Student: The target is a DUF4412 domain-containing protein from Halomonas: MKRLLAGLMLIAATPVFADGKATIASNDSQQDMQMEIQWAGDKMRMDFPGQQQHGYMLMRDGKGYMVTQQGGQPLIMDMSMLREMSDSMDDNTGAMAGQAETVETLEVTGETETVAGIEGKVYRLEWTDRGGQTHEDTLVLSDDPLAHEMLTAFQNYVQAVMGRADPIGQAVLERDLGMLRFGERFKVAEIAKASPAESAFELPENAMTMDQMIREQMGEGAQ

The starting minibinder is: MSLYEKLFQFLEQMKDKLSKRLGKNSPKAKKIIKFVLIFLRIMFKFFFPGGDGADFSDDDIEKLL

Structure prediction before any mutation:
Amino acid sequence: MKRLLAGLMLIAATPVFADGKATIASNDSQQDMQMEIQWAGDKMRMDFPGQQQHGYMLMRDGKGYMVTQQGGQPLIMDMSMLREMSDSMDDNTGAMAGQAETVETLEVTGETETVAGIEGKVYRLEWTDRGGQTHEDTLVLSDDPLAHEMLTAFQNYVQAVMGRADPIGQAVLERDLGMLRFGERFKVAEIAKASPAESAFELPENAMTMDQMIREQMGEGAQ
Amino acid sequence: MSLYEKLFQFLEQMKDKLSKRLGKNSPKAKKIIKFVLIFLRIMFKFFFPGGDGADFSDDDIEKLL
């Protein structure tokens, strides 16, 4: 009797972010606001059309930035600096009360809704914020890979900037889903595969950091 | 205290800390502070879902400066 060799099982499951682009619109009828999000691998960029902004948010190398174009010279700020300043304030927990703390319920309702051409399932979300207030919202969730990738890219930025995971986003990602609509707060207006230029995720070459701006102001003040 | 008032107070404290770090109330310092406050407003709008009633206008930002 010859021994049979077990077949080699090749496992090639490498998680790879596909590249994409989406537009998120506010559902608040009193004030229209949009966010454009682009992602490629572990990089992400957010732009805010219609704001006075000649600036954007950027994720690269595990760090979240904000970049401005105001005044002719770009300024780069590592968002961890703003978090450190916020943590040193006497009572900043009141302002942070609106962050999600706990997901109490996330259950499918049996209804469906199409958002940005993608059919999603309607979920009931109950959650508690850091101020202790309980909220109920309707989510529209989908297993569409673009929706999942977009939420992953957004949540990576939130974690890098806030130093903690967003419980609502985590609950959705743990189910291998993405978010098409968050209640009356915002929804996906457009989403597609895209190949953003590599330059979209680069820090500006002639930018000044906040540390450099502080040194420049101290030199000017000495005069 | 309403959430709007809490966020306004936070932005005022951030403005004060930035002013101390910059060491002088100059036109460059005011630009930097204004930029930071605008981005913090955007962050509160999109990242803090419990705070959806606390929209700030450009006029509100100018009042802080």

Tutor: Every structure here is computed, and each verdict rests on a predicted interface, not a measured affinity.

Student: What happens when the binder takes F10Y, I42V and G51A?

Tutor: The modelled interface improves, making this variant the incumbent. In the first helix, Y10 keeps phenylalanine's packing against target residues including M89 and M96, and adds a hydrogen bond to S86. V42, in the second helix, still meets target F48, while loop position 51 still only grazes target G98. The new hydroxyl plausibly helps, but no mutation is isolated.

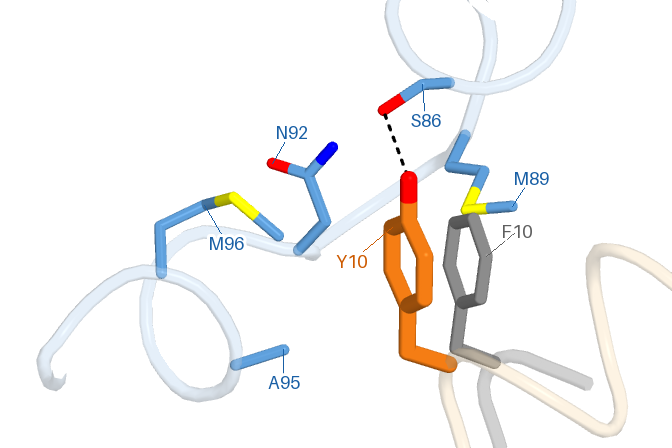
F10Y near target S86, M89 and M96, with the old side chain gray, the new one orange and target residues blue. Each close-up shows one of several predicted models, with close polar atoms joined by dashes; the text follows the consensus of the predictions, so the two can differ.

Student: With those carried forward, what about R21W and K45R?

Tutor: The pair is predicted to be harmful. W21, in the first helix, adds target M210 to arginine's contacts. In the second helix, R45 trades lysine's salt bridge with target D28 for a hydrogen bond to target S26. Losing that charge pairing may outweigh the extra packing.

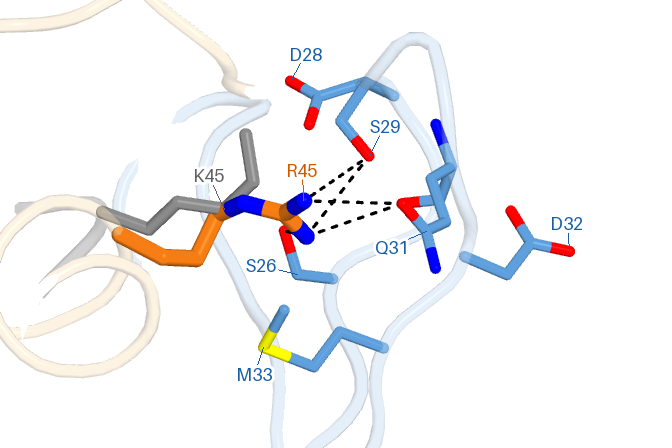
K45R beside target S26, D28 and M33.

Student: And F35Y with D55I?

Tutor: The predicted effect is negative, and the pose shifts. F35, in the second helix, lies against target F48, H54, Y56, M57 and M66, whereas Y35 meets Q52, Q53 and Q70. That largely nonpolar site may not accommodate a hydroxyl. In the loop, I55 removes a negative charge near target D28 and touches target A95, but its separate effect is unknown.

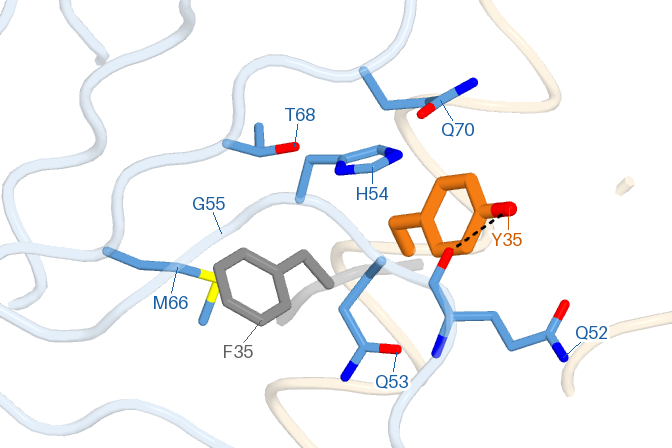
F35Y among target Q53, H54, M66 and Q70.

Student: How does K28A fare alone?

Tutor: It is computed to be favorable and joins the incumbent. Near the start of the second helix, lysine packs against target M213, while alanine contacts target L75. A small, uncharged side chain probably sits more easily beside these hydrophobic residues.

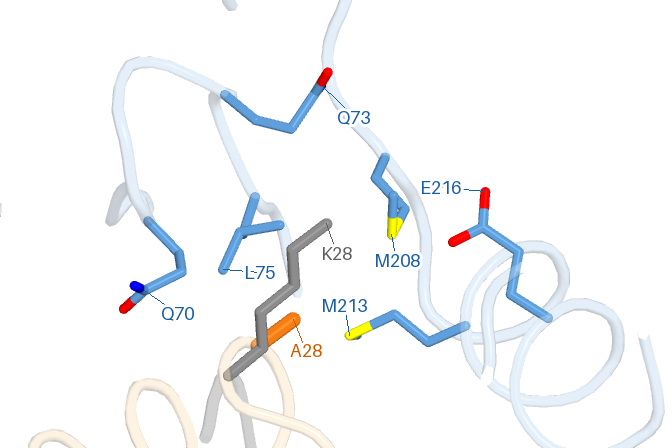
K28A near target L75 and M213.

Student: What does M43F do?

Tutor: The modelled interface deteriorates. This second-helix methionine only brushes target M35 and M46. Phenylalanine reaches target M162, but binder F39 loses target L82, so the rigid ring may disturb nearby packing.

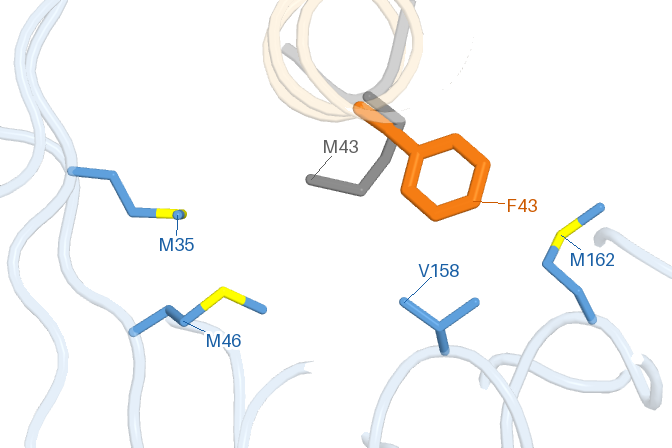
M43F with target M35, M46 and M162.

Student: And the same substitution in the first helix, M14F?

Tutor: It is expected to hurt badly. Both side chains touch target L82, M85, S86 and M89, so their immediate partners don't explain it. Elsewhere, binder R21 loses target M85 and binder F39 loses L82. Perhaps flexible methionine fits this surface in a way a ring cannot.

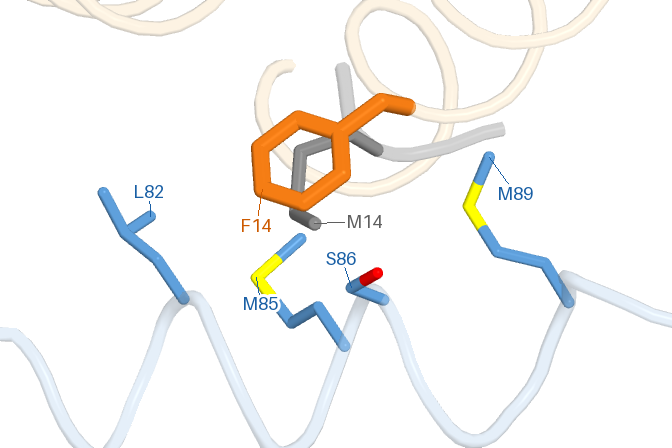
M14F against target L82, M85, S86 and M89.

Student: What about A28S and F46E, both in the second helix?

Tutor: They are computed to be strongly unfavorable. The complex has no reliable predicted arrangement, so the new contacts are unknown. In the incumbent, A28 touches target L75, and F46 rests on target I24, M33, M35 and F186. A charge in that hydrophobic patch is the likelier culprit, though serine may contribute.

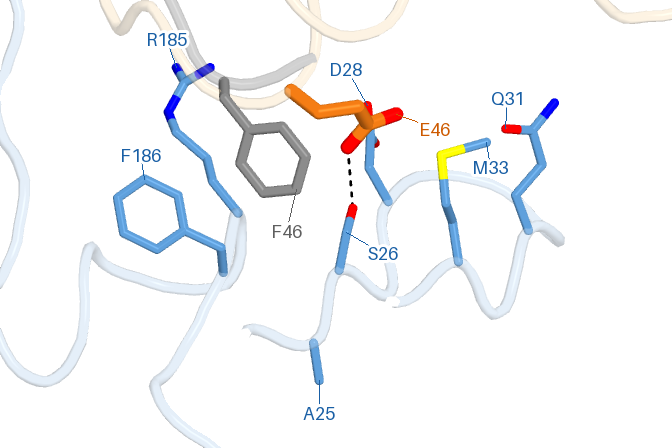
F46E near target M33 and F186.

Student: How about Y10L with F35V?

Tutor: The modelled interface deteriorates sharply, and the binder repositions. L10 loses the hydrogen bond to target S86 and retains only M89. V35 leaves target F48 and the H54 to M57 stretch, touching M66, T68 and M77. Smaller side chains probably cannot cover what these rings do.

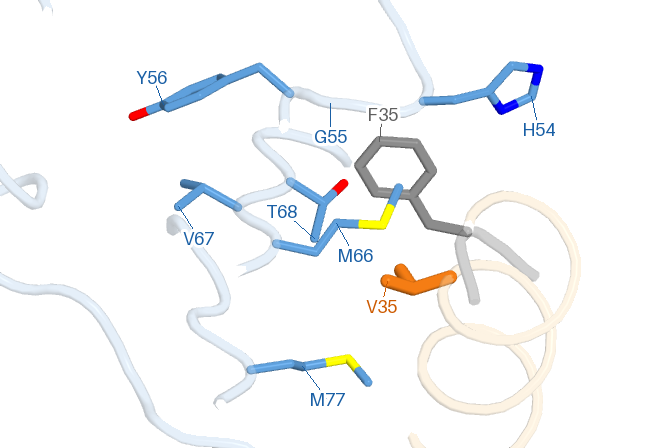
F35V with target H54, Y56, M66 and M77.

Student: Suppose the variant carries L18Y and I32Q?

Tutor: The predicted effect is strongly negative, again with a changed pose. In the first helix, position 18 moves from target M85 to M210 and I214. In the second, Q32 gives up isoleucine's contacts with target L75 and M213, lying against M66, M77 and M210. An amide seems poorly suited to these methionines, but the bulkier tyrosine could also be responsible.

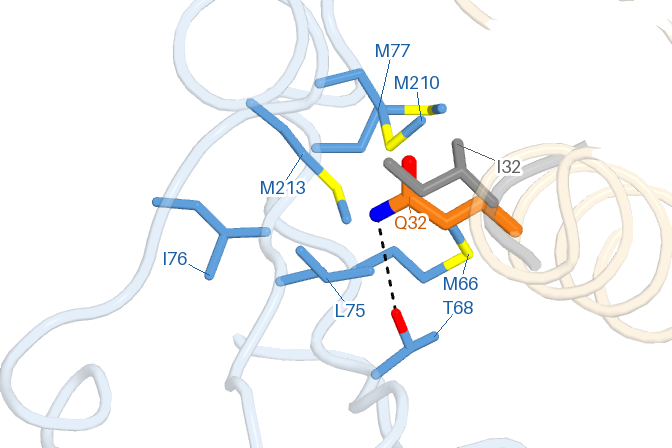
I32Q among target M66, L75, M210 and M213.

Student: What comes of Y4K and F47Y?

Tutor: They are predicted to be helpful, and both enter the incumbent. Position 4, in the first helix, makes no lasting target contact either way. At the end of the second helix, Y47 keeps target V158 and D166, exchanges F154 for Q99 and M162, and hydrogen bonds to the backbone of R164. That satisfied hydroxyl is the likelier explanation, although F47Y never appears alone.

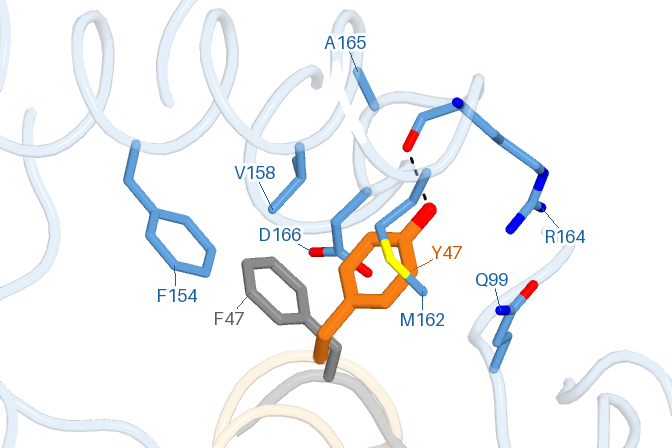
F47Y near target Q99, V158, M162 and R164.

Student: And M14I, A28Q and L40K together?

Tutor: The combination is expected to hurt considerably. I14 keeps only target M89, losing L82, M85 and S86. Q28 merely skims target M213 and Q217, where alanine packs against L75 and M213. K40, in the second helix, brings a charged side chain against target L82, which leucine hardly reaches. Any of these could cost the interface, though methionine again looks the better shape at 14.

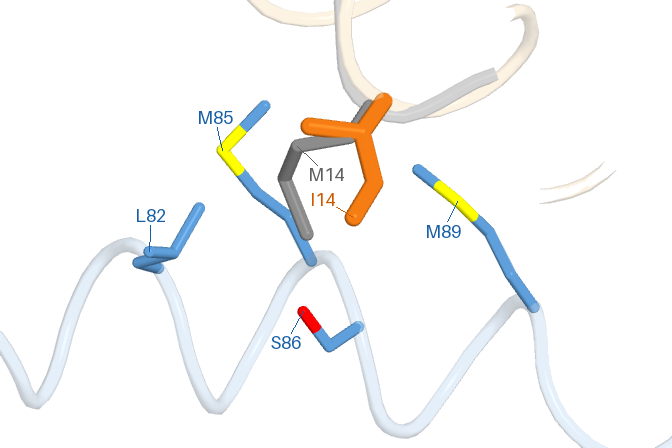
M14I beside target L82, M85, S86 and M89.

Student: What about G50M, in the loop after the second helix?

Tutor: It is computed to be unfavorable. Glycine makes a backbone-to-backbone hydrogen bond with target G98. Methionine packs against G98 instead, and its backbone bonds to target R185. The original close approach may depend on having no side chain.

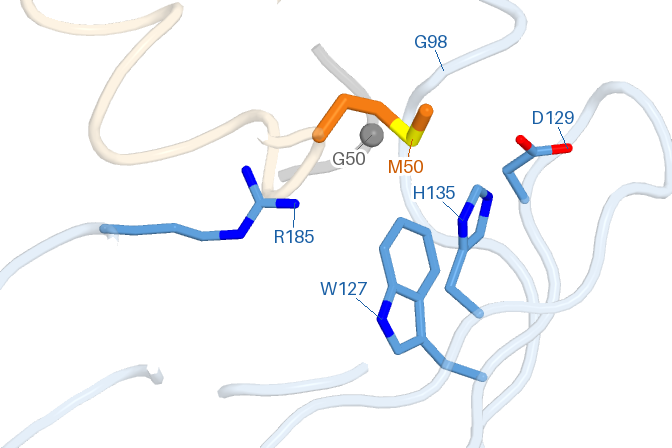
G50M near target G98 and R185.

Student: And Q13R, in the first helix?

Tutor: It is predicted to be harmless, with no clear gain, so the incumbent keeps glutamine. Both residues lean on target M89, which their similar carbon stems can presumably do equally well.

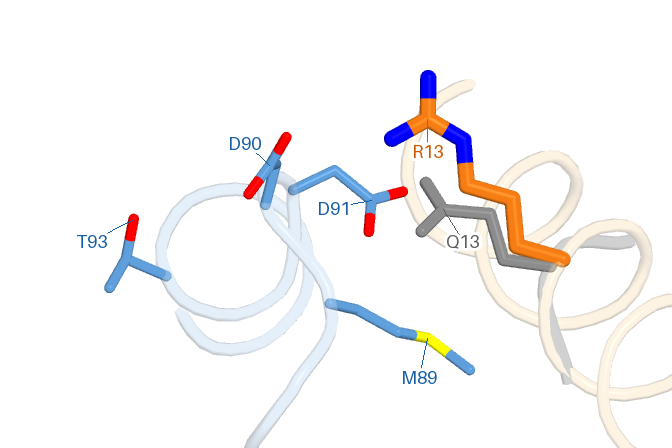
Q13R beside target M89.

Student: How do K17R, F46I and P49F fare?

Tutor: The modelled interface deteriorates greatly. In the first helix, R17 keeps the hydrogen bond to target S88 but loses M85. I46 retains target F186 while losing I24, A25 and M35. In the loop, F49 abandons proline's partners, target W127, F182 and R185, for M96, G98 and Q99. Weaker packing on the target's strands is a plausible cause, but the mutations cannot be separated.

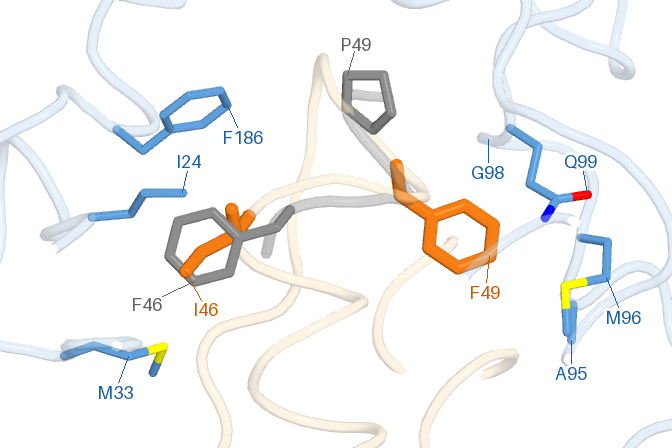
P49F and F46I with target I24, M96, G98 and F186.

Student: What happens with L22Y, V42L and D58G?

Tutor: They are predicted to be very harmful, and the pose moves. In the first helix, Y22 swaps target M210 and M213 for I214. L42 adds Q51, H54 and M57 to valine's contact with target F48, while third-helix position 58 loses its faint touch on target Q51. The larger side chains may displace the binder, as M14 also loses target L82 and S86.

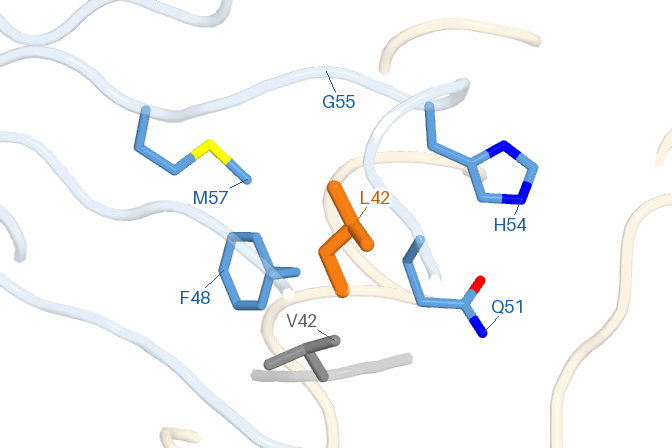
V42L among target F48, Q51, H54 and M57.

Student: Which design comes out best overall?

Tutor: The incumbent carrying Y4K, F10Y, K28A, I42V, F47Y and G51A. Its modelled interface is confident and much improved over the start. Its sequence is: MSLKEKLFQYLEQMKDKLSKRLGKNSPAAKKIIKFVLIFLRVMFKFYFPGADGADFSDDDIEKLL

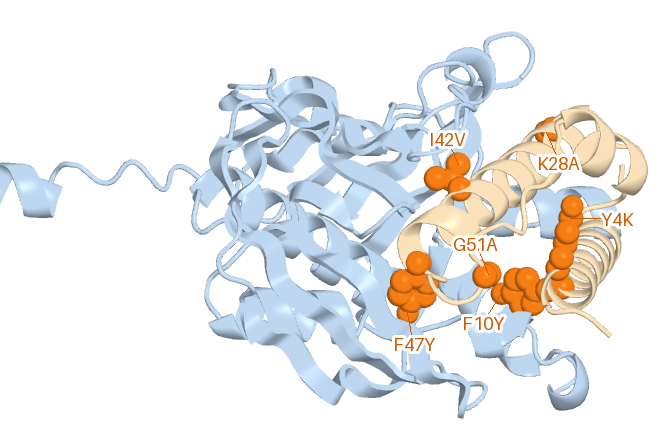
The whole final complex, with the target pale blue, the binder pale orange and side chains differing from the start as orange spheres.

Student: So what does this target want from a binder?

Tutor: The predictions favor closely fitted hydrophobic packing on its methionine-rich surface. On the binder's first helix, that means flexible M14 against target L82, M85 and M89. On the second, it means small A28 and nonpolar I32 by target L75 and M213, with phenylalanine at 35 against target M57 and M66 and at 46 against I24 and F186. P49 and G50 hold the loop against target R185 and G98.

Polar groups appear favored where they have partners: binder Y10 with target S86, Y47 with the R164 backbone, and K45 with D28. Position 13 tolerates glutamine or arginine.

The predictions argue against rings at 14 or 43 and a side chain at 50. Less certainly, because those mutations come in combinations, they discourage polar groups at 32, 35 or 46, shrinking the rings at 10, 35 or 46, and replacing P49.